Designing a minibinder against Cu-Zn superoxide dismutase

How does a small protein grip a surface made largely of polar loops? The site on Cu-Zn superoxide dismutase offers charged side chains, hydroxyls and exposed backbone, all of which must trade water for suitable partners when a binder arrives.

The target sequence is: MVKAVAVLRGDSKITGTVTFEQANESAPTTVSWNITGHDPNAERGMHIHQFGDNTNGCTSAGPHYNPFKKTHGAPTDEVRHVGDLGNIKTDAEGNAVGSVQDKLIKVIGAESILGRTIVVHAGTDDLGRGGNEESKKTGNAGPRPACGVIGIA

The starting 68-residue binder is: QSHLERVADAMFDWVYKHGYESDYQREEAMRYALRRALRKGIITRRERRILLRNLKRYLRRFKRRYLA

The binder faces the site with its first helix (positions 14 and 18), a loop (19 to 22) and its second helix (24 to 36). Each candidate is compared with the parent sequence, the best design so far. All structures and effects here come from prediction, and no binding was measured.

What does Trp14→Asn + Gly19→Phe + Tyr24→Asn + Glu28→Asn do? It is predicted to destabilize the complex greatly, leaving no reliable binding mode. In the parent sequence, Trp14 rests on target Ser60, Tyr24 on target Glu134 and Gly142, and Glu28 forms a salt bridge with target Arg144. Asparagine offers neither aromatic surface nor charge, but the changes cannot be judged separately.

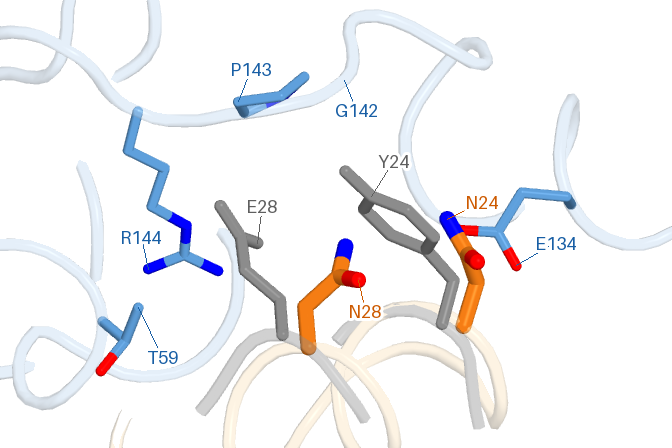
Glu28→Asn and Tyr24→Asn overlaid on the parent pose, with old side chains gray, new ones orange and target residues, including Glu134 and Arg144, blue. Only one of the repeated predictions is pictured each time, with dashes for its possible hydrogen bonds; the discussion ignores those that don't recur across predictions.

How does Tyr24→Leu + Gln25→Phe + Tyr32→Leu + Arg36→Glu fare? A large destabilization is predicted, and the binder's placement becomes uncertain. Tyr32 had hydrogen-bonded to target Asp11, which leucine's side chain cannot do, while Gln25 lay against target Thr138 and Arg36 against target Asn56. A greasier second helix may suit these polar partners poorly.

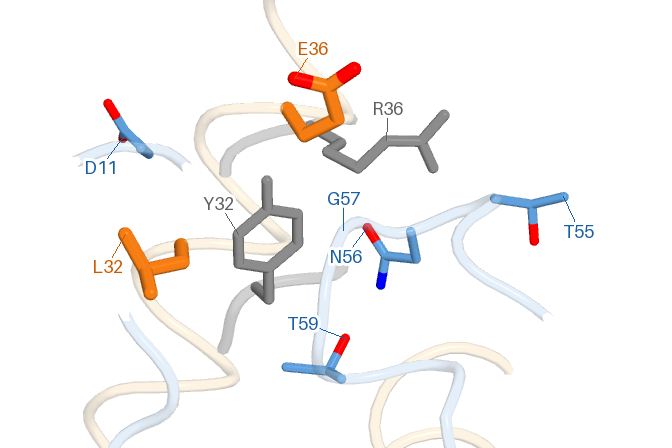
Tyr32→Leu and Arg36→Glu near target Asp11 and Asn56.

What follows from Tyr20→Trp alone? The complex is predicted to be far less stable, with no dependable pose. From the loop, Tyr20 hydrogen-bonds to the backbone of target Thr59 and packs against Thr59 and Gly62. Tryptophan is bulkier and lacks the hydroxyl, so it probably cannot reproduce that fit.

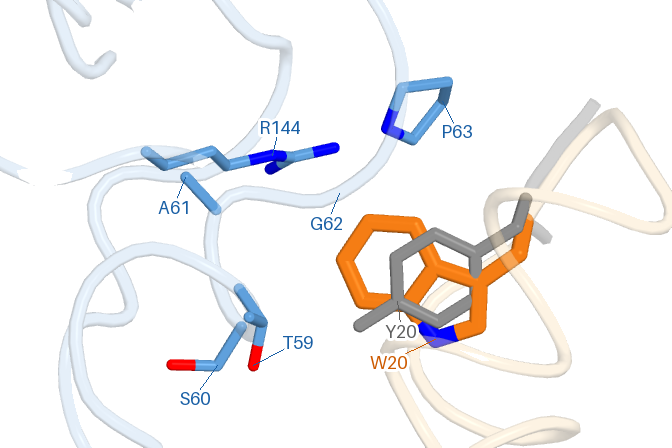
Tyr20→Trp overlaid on the parent pose near target Thr59 and Gly62.

What about Gly19→Ala + Gln25→Asp + Tyr32→Phe + Ala33→Leu? This is predicted to destabilize the complex severely, and no trustworthy arrangement emerges. Phenylalanine lacks the hydroxyl Tyr32 offered target Asp11. Gly19 and Ala33 only graze target Pro63 and Asn56, respectively, and larger replacements might crowd them, though no single cause is isolated.

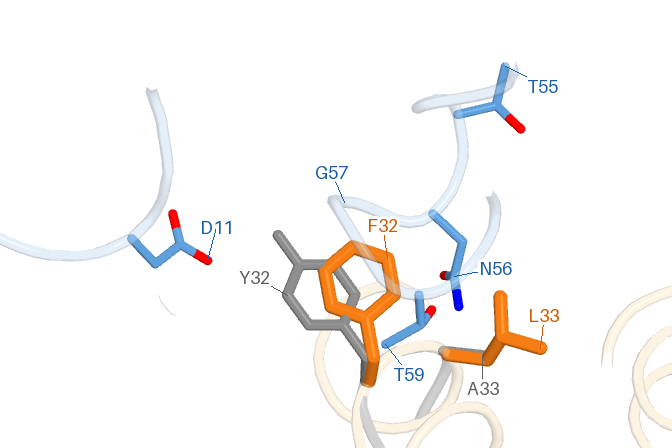
Tyr32→Phe and Ala33→Leu overlaid on the parent pose near target Asp11 and Asn56.

How does the complex respond to Gln25→Glu? The change is predicted to stabilize it, and this candidate becomes the parent sequence. Glu25, in the second helix, keeps glutamine's packing on target Thr138 and adds a salt bridge to target Arg144. A charge gained without altering shape apparently outweighs the packing lost between binder Glu21, Tyr24 and Glu28 and target Pro63, Glu134 and Arg144, respectively.

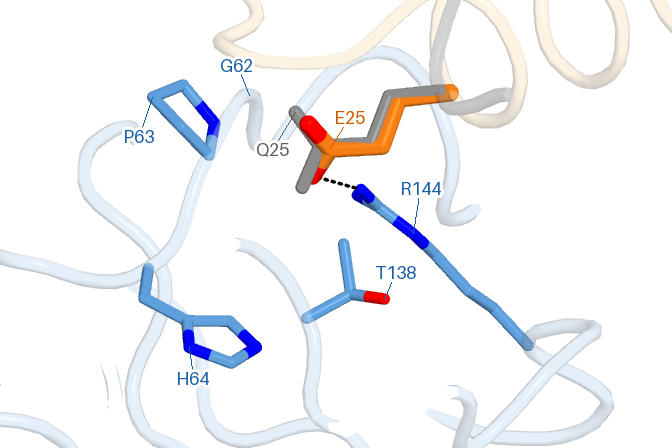
Gln25→Glu near target Thr138 and Arg144.

What is the effect of Glu28→Ile? Strong destabilization is predicted, with the binding mode unresolved. Glu28 packs on target Thr59 and engages target Arg144 through both a salt bridge and a hydrogen bond to its backbone. Isoleucine's branched hydrocarbon can supply neither polar interaction, a likely reason for the loss.

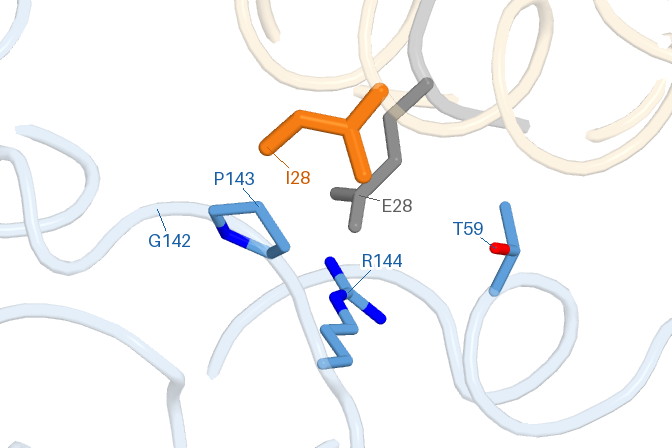
Glu28→Ile near target Thr59 and Arg144.

Where does His18→Tyr + Tyr32→Phe + Ala33→Phe + Ile50→Arg lead? It is predicted to destabilize the complex greatly. Tyr18 gains hydrogen bonds to target Asp53 and Thr55 but gives up histidine's packing on target Phe51 and its bond to the target's Ser60 backbone. Phe32 loses the bond to target Asp11, and Ala29 its backbone bond to target Asn56. Phe33 hardly reaches the target, and position 50, in the third helix, makes no lasting contact. The new bonds seem not to repay the losses.

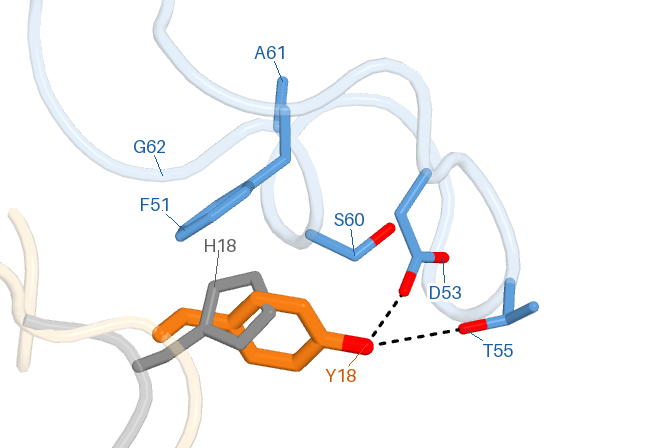
His18→Tyr near target Phe51, Asp53, Thr55 and Ser60.

And His18→Val by itself? The prediction is a far less stable complex that lacks a well-defined pose. Valine is short and has no polar side-chain atoms, so it probably cannot both span target Phe51 and Ser60 and bond to the Ser60 backbone as histidine does.

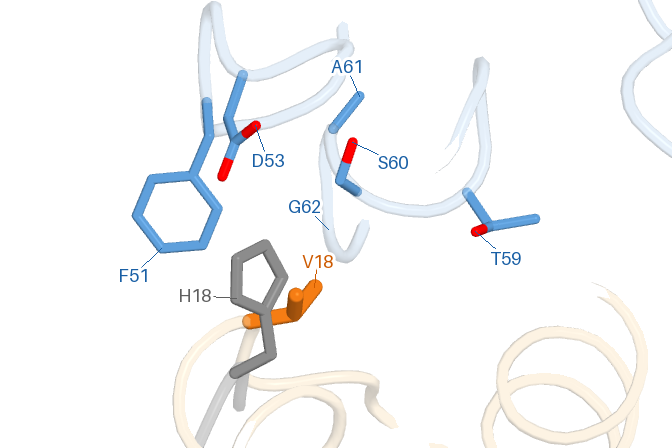
His18→Val overlaid on the parent pose near target Phe51 and Ser60.

What comes of Trp14→Lys + Glu28→Asp + Ala29→Tyr + Tyr32→Ser? Together they are predicted to stabilize the complex, and all pass into the parent sequence. Lys14 trades packing on target Ser60 for a salt bridge with target Asp53. Tyr29 keeps the backbone bond to target Asn56 and adds packing on Asn56, Thr59 and Ser60. Ser32 leaves target Asp11, bonding to the Asn56 backbone and touching Thr59. Asp28 retains Thr59 but releases target Arg144. Moving the ring from 32 to 29 may improve the fit, though the credit belongs to the set.

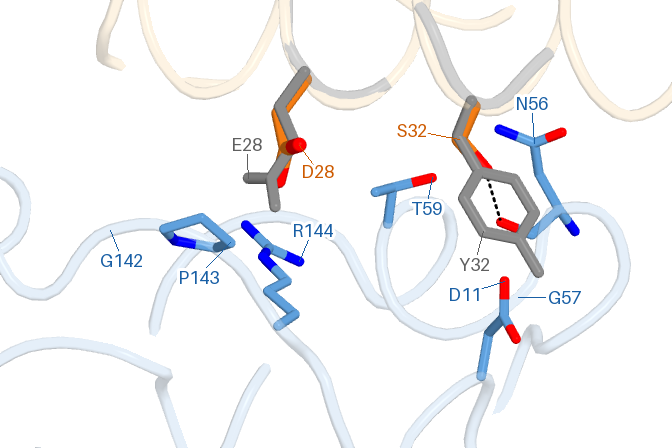
Glu28→Asp and Tyr32→Ser near target Asp11, Asn56, Thr59 and Arg144.

How does Lys14→Arg + Glu21→Pro + Tyr29→His + Arg36→Asn compare? It is predicted to destabilize the complex sharply, leaving the binder without a clear position. Glu21's backbone had bonded to target Lys137, and proline, rigid and lacking an amide hydrogen, may disrupt this. Shorter side chains could also forfeit Tyr29's packing and Arg36's bond to the target's Thr55 backbone.

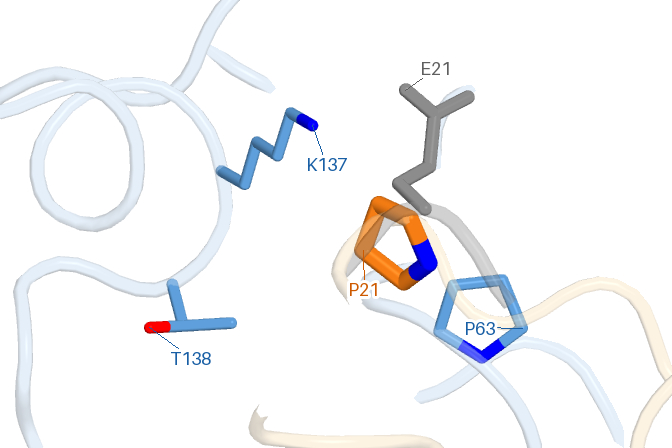
Glu21→Pro overlaid on the parent pose near target Pro63 and Lys137.

What happens with Lys14→Trp + Tyr20→Pro + Glu25→Lys + Ala33→Gly? Predicted stability falls steeply, and no convincing pose remains. The charges that paired with target Asp53 and Arg144 are gone, as is the hydroxyl at 20. Lys25 may repel Arg144 and Gly33 may loosen the helix, so several explanations compete.

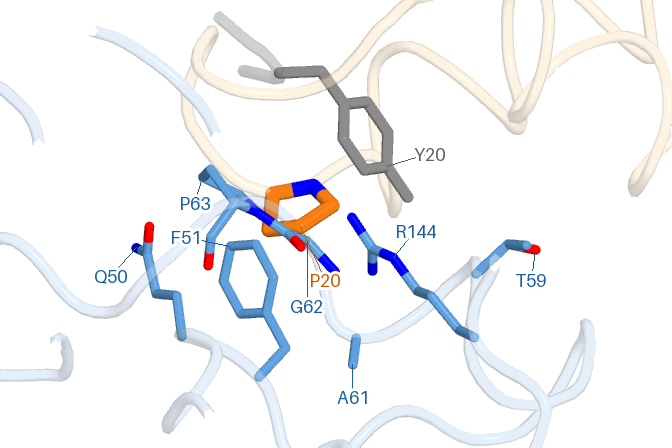
Tyr20→Pro overlaid on the parent pose near target Thr59 and Gly62.

What does Asp28→Asn do? It is predicted to destabilize the complex greatly, with no secure placement. Asp28 only packs on target Thr59, which the similarly shaped asparagine could also do, so the contacts do not explain this. Perhaps the negative charge matters near target Arg144 even without a direct salt bridge.

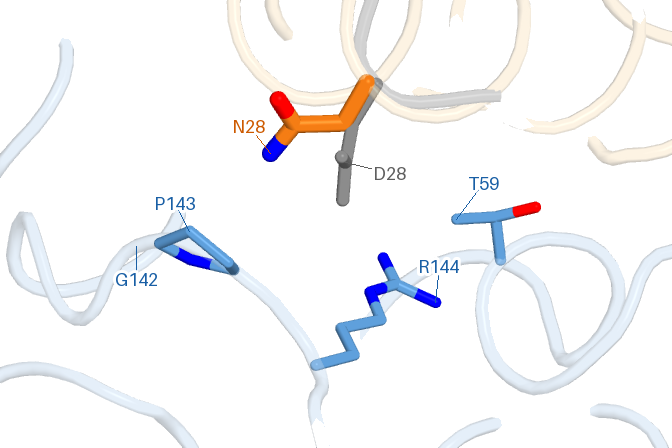
Asp28→Asn overlaid on the parent pose near target Thr59 and Arg144.

How does Ser22→Ala + Glu25→Asp + Tyr29→Ala + Ser32→Phe turn out? The modelled complex is heavily destabilized and its geometry unreliable. The hydroxyls of Ser22 and Ser32, which bonded to target Glu134 and the Asn56 backbone, disappear along with Tyr29's ring. Asp25 may also fall short of target Arg144. Any of these could contribute.

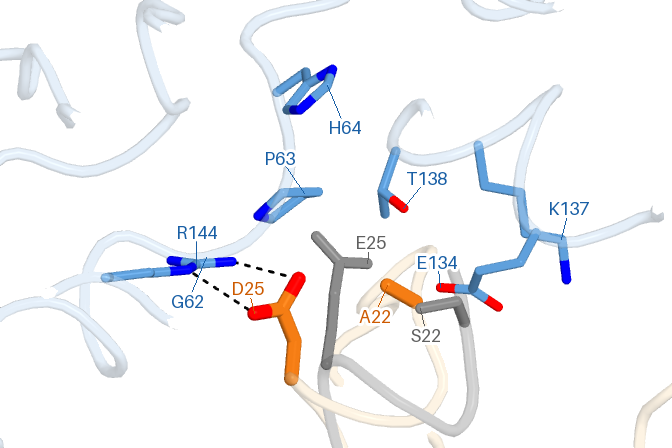
Glu25→Asp and Ser22→Ala near target Glu134, Thr138 and Arg144.

What results from Tyr20→Asp + Glu21→Asp + Tyr24→Phe + Arg36→Ser? The set is predicted to destabilize the complex, though less drastically. Asp20 still touches target Gly62 but loses the bond to Thr59. Ser36 no longer holds target Thr55 or Asn56, and binder His18 loses a bond to target Asp53. Asp21 and Phe24 keep their contacts and add target Pro63 and Pro143, respectively, apparently too little to compensate.

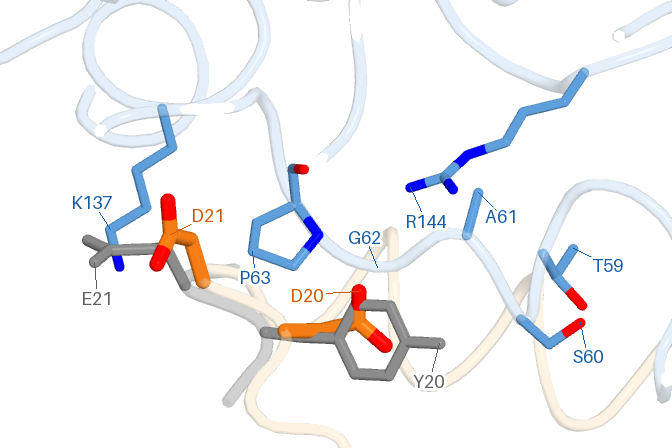
Tyr20→Asp and Glu21→Asp near target Thr59, Gly62, Pro63 and Lys137.

What of His18→Asp + Ser22→Arg + Ser32→Gln + Arg36→Tyr? A major destabilization is predicted, with the pose left in doubt. Aspartate brings negative charge where His18 bonded to target Asp53, inviting repulsion. Longer side chains at 22 and 32 may also overshoot the target groups the serines reached, Glu134 and the Asn56 backbone.

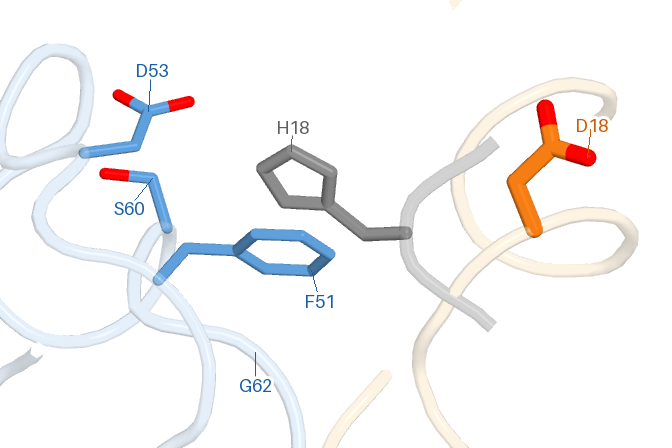
His18→Asp overlaid on the parent pose near target Phe51, Asp53 and Ser60.

How does the complex take Ser22→Asn + Glu25→Asp + Asp28→Asn + Arg36→Met? It is predicted to become much less stable and has no credible pose. Asp28→Asn was damaging alone and may suffice here. The other changes alter the binder's partners for target Glu134, Arg144 and Thr55, with unknown individual costs.

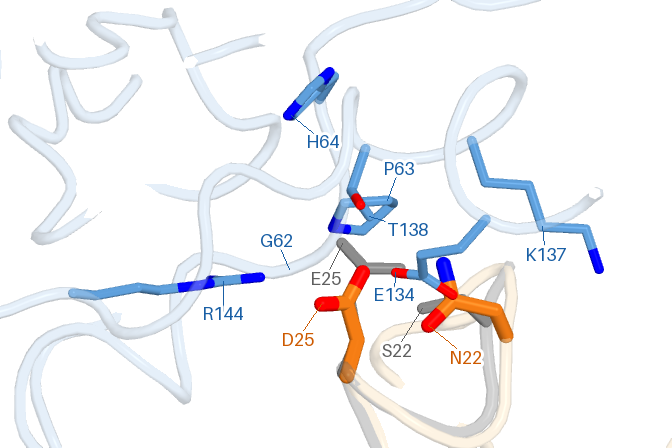
Glu25→Asp and Ser22→Asn overlaid on the parent pose near target Glu134 and Arg144.

What is the result of Lys14→Leu + Tyr20→Phe + Asp28→Glu + Tyr29→Asn? This is predicted to destabilize the complex strongly, leaving its arrangement undetermined. Leucine cannot form a salt bridge with target Asp53, phenylalanine's ring cannot bond to the target's Thr59 backbone, and asparagine offers less packing surface than Tyr29. Glutamate served at 28 earlier, so the other changes are likelier causes.

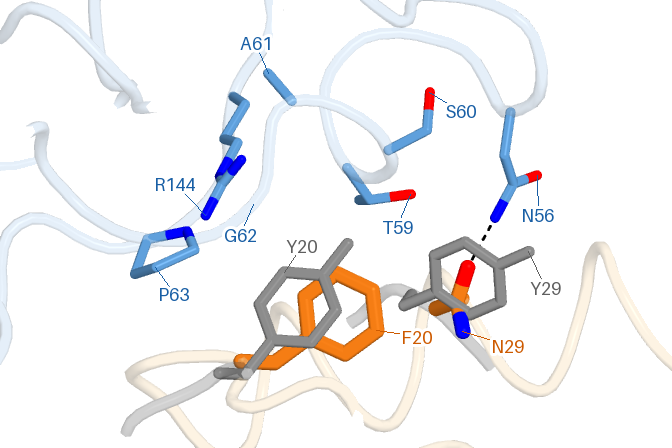
Tyr20→Phe and Tyr29→Asn overlaid on the parent pose near target Asn56, Thr59 and Ser60.

The best design carries Trp14→Lys + Gln25→Glu + Glu28→Asp + Ala29→Tyr + Tyr32→Ser. Its interface is confidently modelled, and its complex is predicted to be far more stable than the starting one.

Its sequence is: QSHLERVADAMFDKVYKHGYESDYEREDYMRSALRRALRKGIITRRERRILLRNLKRYLRRFKRRYLA

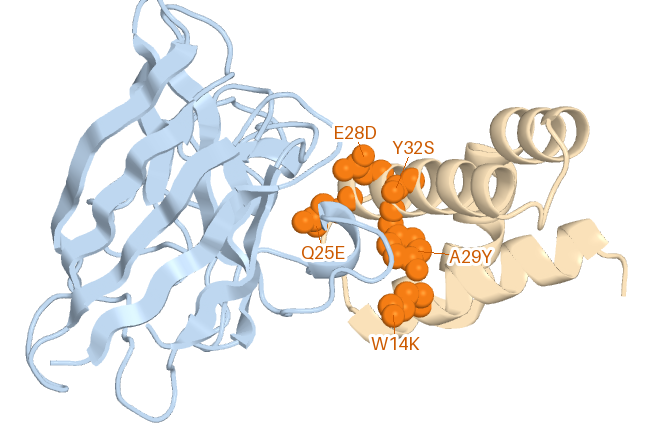
The final complex, with the target pale blue, the binder pale orange and side chains that differ from the start as orange spheres.

So what does this target want? The predictions favor matched charges and polar groups placed against its exposed backbone. Single changes give the firmest support: glutamate at binder position 25 for target Arg144, an acid at 28 beside target Thr59, histidine at 18 against target Phe51 and Ser60, and tyrosine at 20 for the Thr59 backbone.

Supported only in combination are Lys14 for target Asp53, Tyr29 across target Asn56, Thr59 and Ser60, and a small Ser32 at the Asn56 backbone. Binder Glu21, Ser22, Tyr24 and Arg36 complete the modelled interface at target Lys137, Glu134, Gly142 and Thr55, respectively. The predictions argue against neutralizing position 28, enlarging the ring at 20 and trading hydrogen-bonding side chains for hydrocarbon, especially at 18.